A patch that mixes exposed hydrocarbon with charged and polar groups poses a double problem: a binder has to cover the greasy side chains without stranding the polar ones. The target here was an HPr domain-containing protein from Bacillaceae, and the binder was a nanobody, numbered sequentially along its chain. All structures and binding effects were computed, not measured.

Target: MKEIMSANVIILNKFNMKKMLEIYQTAKQFKGSTYLYCRHRAVDAENLPKLVSFLLTLESGSMVKIIAEGEDVSKHLDGIQSICTSDISLMQKSKKHFLNTSETFQI

Starting nanobody: QVQLVESGGGLVQSGDSLRLSCTASGRTFSIDVMGWYRQAPGKRRELVADILDWGITAYADSVKGRFTISRDNTKDTVYLQMNSLKPEDTAVYYCNAYTDADRAEYWGKGTQVTVSS

This is the structural model for those sequences.
Amino acid sequence: MKEIMSANVIILNKFNMKKMLEIYQTAKQFKGSTYLYCRHRAVDAENLPKLVSFLLTLESGSMVKIIAEGEDVSKHLDGIQSICTSDISLMQKSKKHFLNTSETFQI
Amino acid sequence: QVQLVESGGGLVQSGDSLRLSCTASGRTFSIDVMGWYRQAPGKRRELVADILDWGITAYADSVKGRFTISRDNTKDTVYLQMNSLKPEDTAVYYCNAYTDADRAEYWGKGTQVTVSS
């Protein structure tokens, strides 16, 4: 069963490189996909060079949308929040959706 | 287990330069991140700069343009070139290393930097 969920966060502080690597490893181990969006930029969290470049360009006050698709997406997003707790606002998670439907939905 | 040894601290005048170095020993895996943190009396330890093993760097806003981090992966050594030093830079500077393979973080014992006006 595949799920999809998004979350919005506000960047409060810049990430150190350790946290960037931890986000990458979390996404790599997740059974699914993880994408980050800010304004007109998007990155696959499993692409380390692009993830680092994306995160380095974030400024304080930026809103980032995280989209997770796969198994246990809410737990996956909680894991990302725990890595970044001091550097982001509380994660505002969307309603969970199921991908094996013909329904159209907005994330 | 990784051991980190800092050197290069000291007492200097405002406007002077200083170069810190830190060498890692005892590892069996590559060190993914090396960096420098600092702590002034009565303040929290803060990131100054860090650098990935493939050369990407990041800096605290307060040191951008004055400090430069670099590393020599063949010697497992990280450097911090500190130019245009200010009394506000006075702190104990700590070397930090992170190895992603074992998810372990290591700290040096610190080196004092004192900048007089």

The site combined the target's helical M17, K18, L21, E22, Q25, V52 and L56 with loop residues K14, F15 and N16. Each mutant was made from the current lead, initially the starting nanobody. Mutations always refer to the binder.

## Mutant 1

I56L, Y98L and E105A seemed, in the model, to diminish affinity sharply. CDR2 residue I56 had packed on target M17, while in CDR3, Y98 had covered target K18 and L21 and E105 had formed a salt bridge with K18. No reliable pose emerged. Removing both an aromatic ring and a charge beside that lysine may have been costly, but the mutations were not separated.

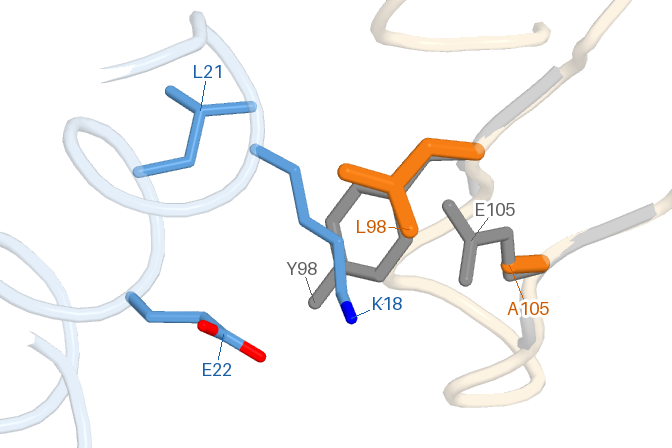
Y98L and E105A on the lead's pose near target K18, L21 and E22, with old side chains gray, new ones orange and target residues blue. Only one of the repeated predictions is pictured each time, with dashes for its possible hydrogen bonds; the text goes by what most predictions agree on, which may be fewer bonds.

## Mutant 2

Incorporating L52Y, Y98L and E105D was predicted to reduce affinity greatly. L52, in CDR2, had nestled among target M17, L21 and V52, a hydrophobic cluster that tyrosine might crowd. Both CDR3 partners of K18 also shrank, and without a dependable pose the cause stayed open.

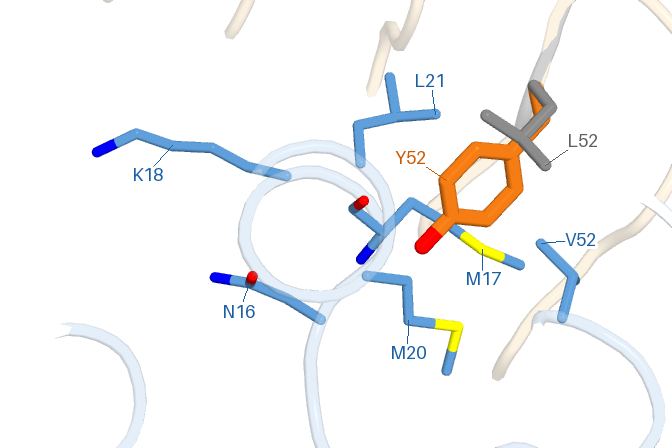
L52Y on the lead's pose, near target M17, L21 and V52.

## Mutant 3

With L52E, T57V and D100A, the modelled binder held the target far less firmly and could not be placed with confidence. Binder T57 had only grazed the target, whereas CDR3 residue D100 had hydrogen-bonded to target Q25. Putting a carboxylate into the hydrophobic cluster was a plausible, though unisolated, cause.

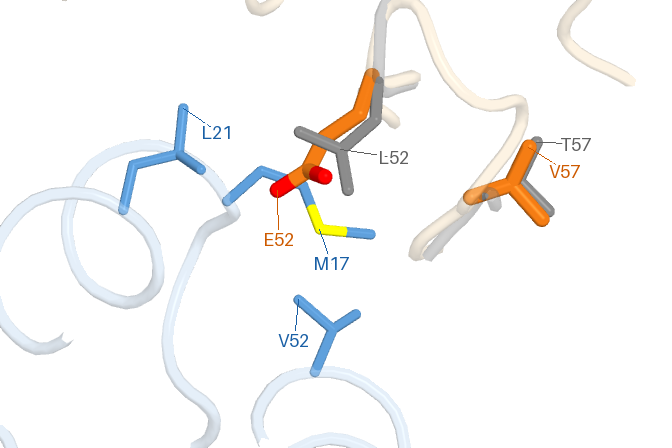
L52E and T57V on the lead's pose, near target M17, L21 and V52.

## Mutant 4

A58N was evaluated next, and this binder was predicted to bind more strongly than the current lead. The CDR2 alanine had hardly reached target M17 and L56. Asparagine packed on both and hydrogen-bonded to the target's F15 backbone, while binder D50 gained contact with target N16. These gains apparently outweighed two lost salt bridges, from binder D61 to K14 and binder E105 to K18. The mutant became the current lead.

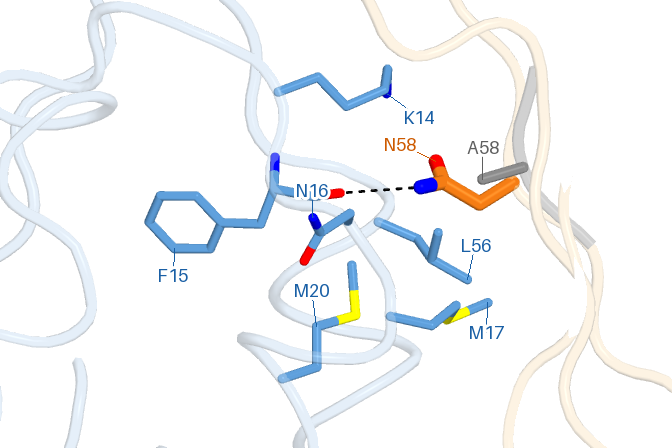
A58N near target F15, M17 and L56.

## Mutant 5

F29D, N58A and E105Y seemed to cut predicted affinity severely, leaving no trustworthy pose. The reversion removed the side chain bonded to target F15, and tyrosine replaced the acid beside target K18. F29, in CDR1, had made no steady target contact. The individual costs were unresolved.

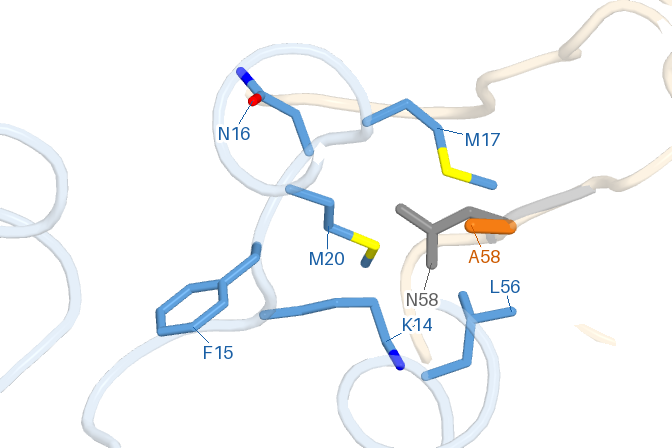
N58A on the lead's pose, near target F15, M17 and L56.

## Mutant 6

Incorporating D50R, N58T and Y98T was expected to weaken binding greatly. CDR2 residue D50 had hydrogen-bonded to the target's M17 backbone, and arginine reversed its charge and added bulk. The threonines also replaced the partners of target F15 and K18. No convincing pose remained to tell these effects apart.

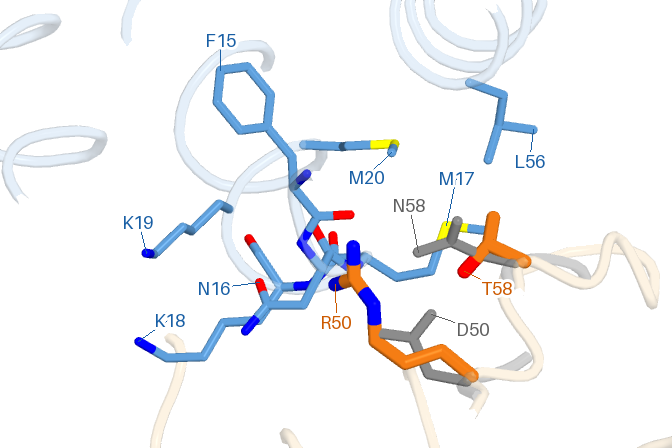
N58T and D50R on the lead's pose, near target F15, N16 and M17.

## Mutant 7

With F29S alone, the binder was predicted to hold the target much less firmly, and its placement became uncertain. Contacts did not explain this, since F29 had no steady ones with the target. A phenylalanine here often anchors CDR1 against the nanobody's core, so serine may have loosened the loop.

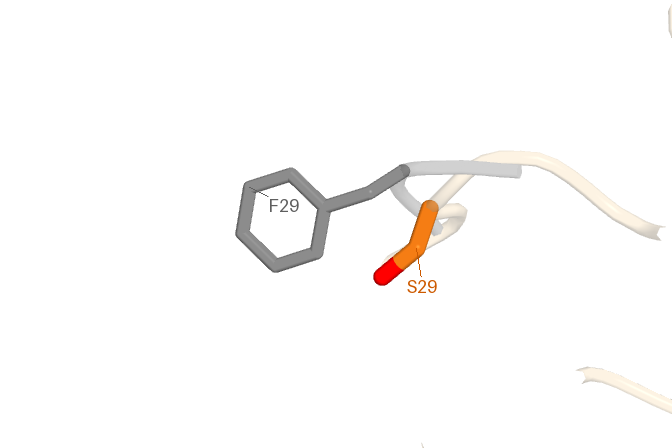
F29S on the lead's pose, with no target residue close enough to draw.

## Mutant 8

The combination of V33I, N58M and D100S gave much weaker computed binding than the current lead. In CDR1, I33 reached beyond target M17 to K18 and L21, and binder S100 kept the hydrogen bond to Q25. However, M58 lost the bond to the F15 backbone, and binder Y37, L47 and D50 all lost contact with target N16. Extra packing and a restored salt bridge from binder E105 apparently could not replace that hold on the target's loop.

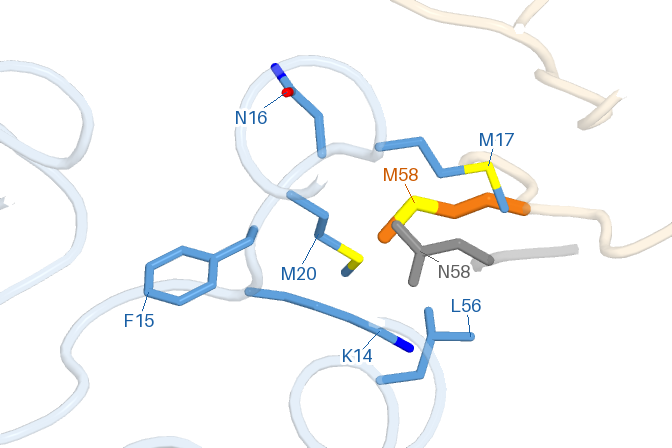
N58M near target F15, N16, M17 and L56.

## Mutant 9

L52F, I56V and T57F seemed to lower modelled affinity steeply. All three lay in CDR2 around target M17. Two new rings might have crowded that surface, but no credible pose was available to check.

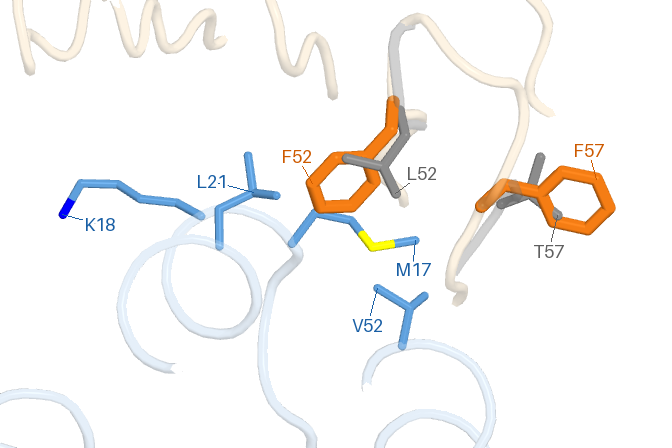
L52F and T57F on the lead's pose, near target M17, L21 and V52.

## Mutant 10

Incorporating D50N was predicted to reduce affinity greatly, and no firm pose was found. Aspartate had packed on target N16 and M17 and bonded to the M17 backbone. Asparagine is nearly the same size, which suggested that the charge mattered: a carboxylate suits the unpaired backbone NH groups at the start of a helix.

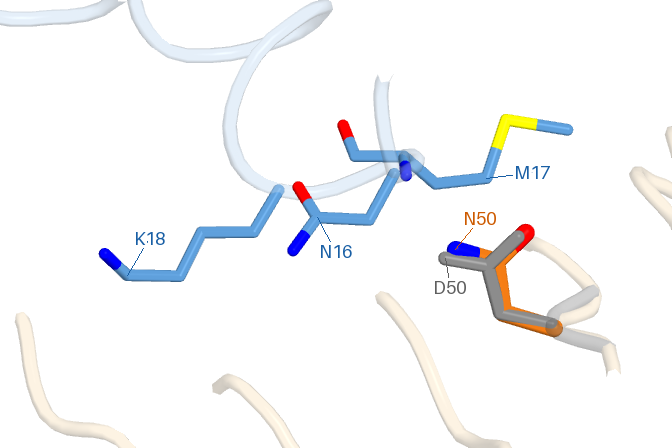
D50N on the lead's pose, near target N16, M17 and K18.

## Mutant 11

With I56V, T57A and R103K, the modelled binder held the target more firmly. Binder V56 still packed on target M17, and A57 remained peripheral. In CDR3, K103 only brushed target Q25, where arginine had packed, and binder W54 lost contact with target P49. The contacts did not explain the gain, and all three mutations went forward together as the current lead.

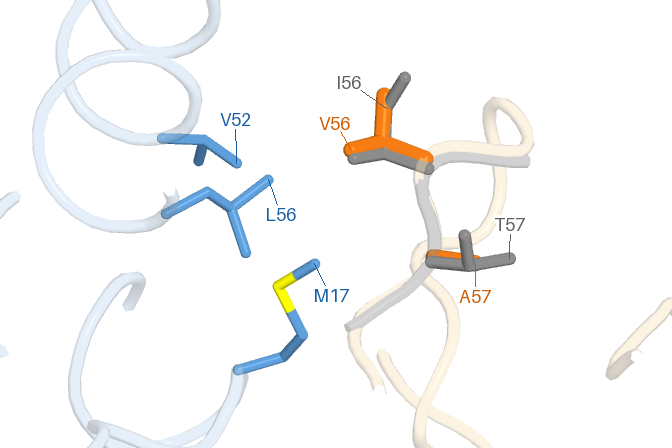
I56V and T57A near target M17, V52 and L56.

## Mutant 12

L52F, evaluated alone, gave much weaker predicted binding. The pose shifted: phenylalanine lay against the target's Y37 and A42 instead of M17, L21 and V52, and binder W54 left target L48. The original cluster seemed to fit a compact aliphatic side chain better than a ring.

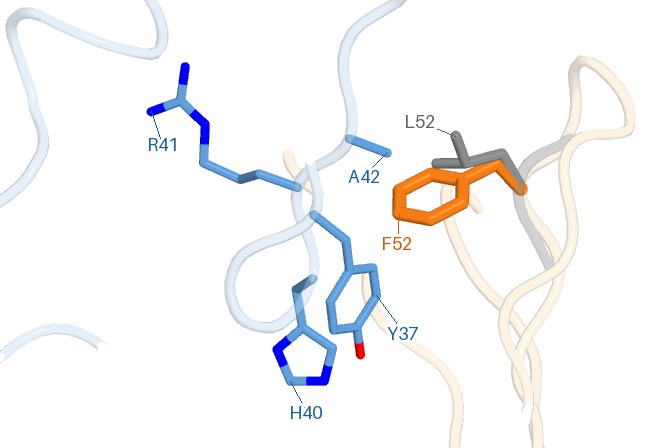
L52F near target Y37, H40, R41 and A42, with the old binder laid onto the new pose.

## Mutant 13

V33A seemed to leave predicted affinity about intact. Valine had packed on target M17, whereas alanine only skimmed M17 and L21, and binder V56 also lost its M17 contact. This packing appeared dispensable, but the current lead kept its valine.

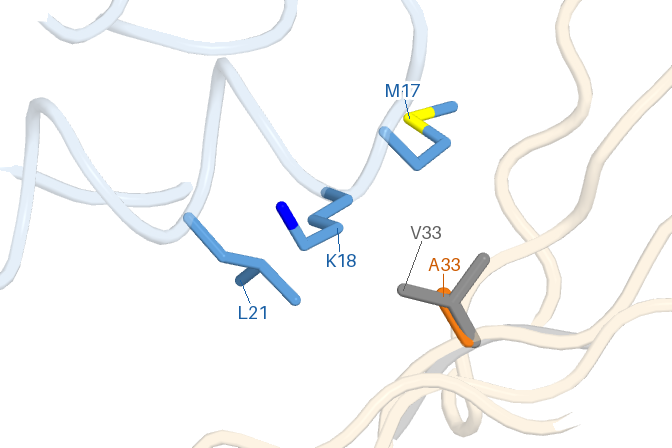
V33A near target M17, K18 and L21.

## Mutant 14

Incorporating D100L was predicted to boost affinity. Leucine gave up the hydrogen bond to target Q25 but packed across L21, E22 and Q25. Binder D32 and V33 gained contact with L21, while Y98 left it and hydrogen-bonded to E22. Covering the helix face, and removing an acid near E22, probably repaid the lost bond. This mutant became the current lead.

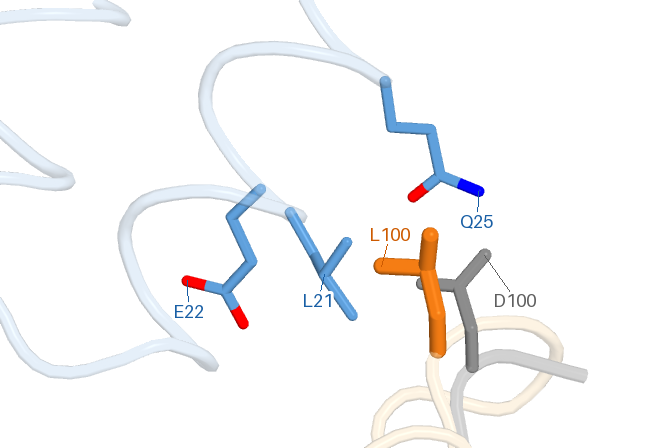
D100L near target L21, E22 and Q25.

## Mutant 15

With Y98K, the binder was expected to hold the target far less firmly, and no settled pose emerged. Tyrosine had packed on target K18 and E22 and hydrogen-bonded to E22. Lysine might have paired with that glutamate, but it lacked the broad ring and brought a like charge toward K18.

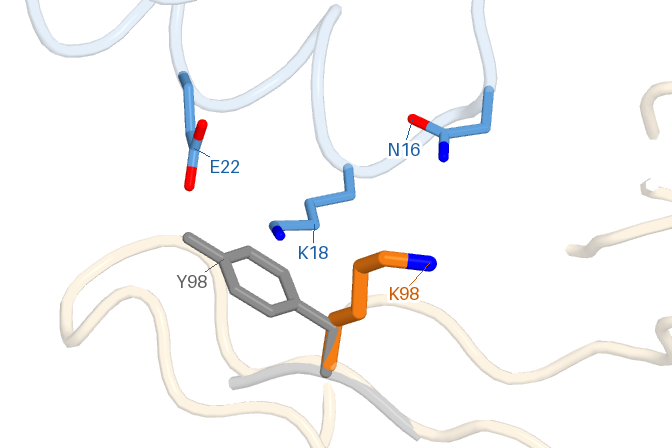
Y98K on the lead's pose, near target N16, K18 and E22.

## Mutant 16

D50S was evaluated and predicted to bind much more weakly than the current lead. The short serine scarcely reached target M17 and lost the backbone hydrogen bond. Binder Y37 and L47 also let go of N16, and V56 of M17, suggesting that aspartate had positioned its neighbors.

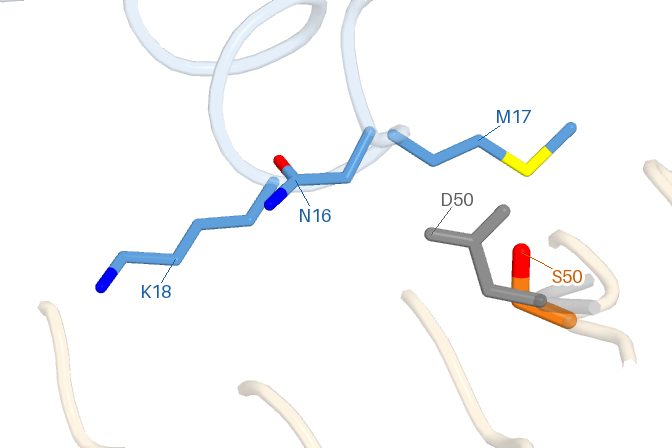
D50S near target N16, M17 and K18.

## Mutant 17

D50N, retried on the current lead, again seemed to diminish computed affinity sharply. This time a pose was obtained, in which asparagine packed on target M17 without bonding to its backbone. Binder Y37 and L47 lost N16, and D32 lost L21. Matching aspartate's shape was apparently not enough.

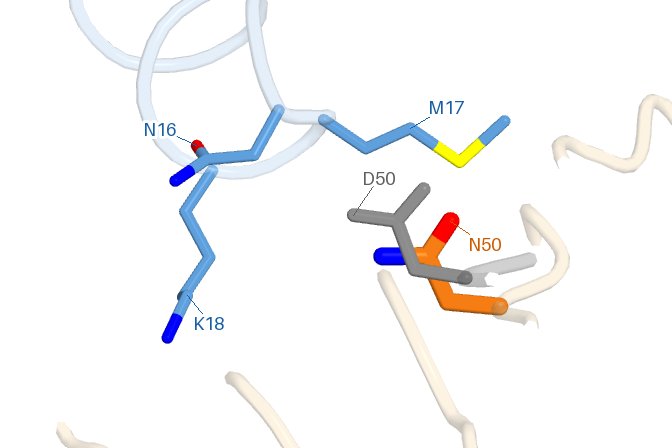
D50N near target N16, M17 and K18.

## Mutant 18

Incorporating N58V was predicted to reduce affinity greatly. In the current lead, asparagine had hydrogen-bonded to both target K14 and the F15 backbone. Valine packed on K14, M17 and L56 but could make neither bond. K14 gained a hydrogen bond to the binder's Y59 backbone and a salt bridge with D61, yet these evidently did not compensate.

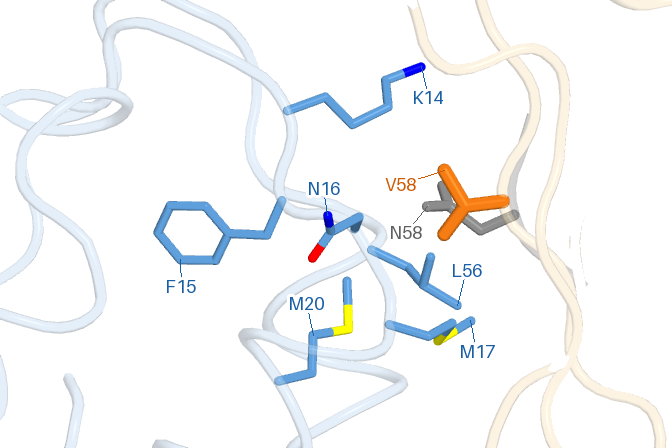
N58V near target K14, F15, M17 and L56.

## What the predictions favor

Mutant 14 was the best design overall, carrying I56V, T57A, A58N, D100L and R103K. It had a confidently modelled interface and far stronger predicted binding than the starting nanobody.

Final nanobody: QVQLVESGGGLVQSGDSLRLSCTASGRTFSIDVMGWYRQAPGKRRELVADILDWGVANYADSVKGRFTISRDNTKDTVYLQMNSLKPEDTAVYYCNAYTLADKAEYWGKGTQVTVSS

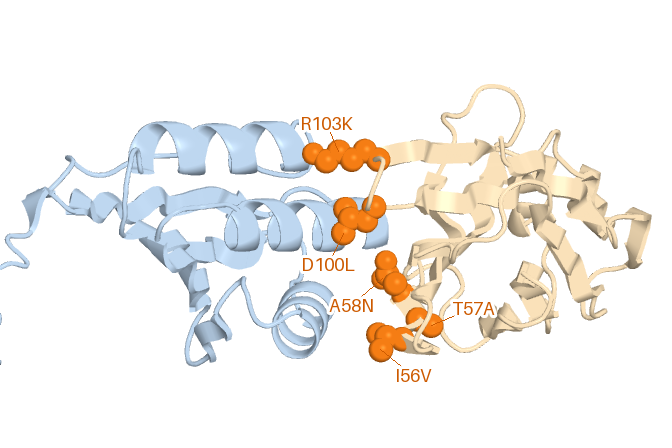
The final complex, with the target pale blue, the binder pale orange and side chains that differ from the start as orange spheres.

The predictions favor precise polar contacts where the target's loop enters its helix: binder aspartate 50 at the M17 backbone and asparagine 58 at K14 and the F15 backbone, with framework Y37 and L47 against N16. Beside these, they favor leucine 52 among target M17, L21 and V52, and leucine 100 across L21, E22 and Q25. Binder tyrosine 98 suits target K18 and E22. Binder E105 also pairs with K18, though it was never tested alone. Smaller side chains appear tolerated at binder positions 33, 56 and 57.

The predictions argue against neutralizing D50, making position 58 hydrophobic, putting a ring at 52 or a lysine at 98, and swapping F29 for a small polar residue, even though it makes no steady contact with the target.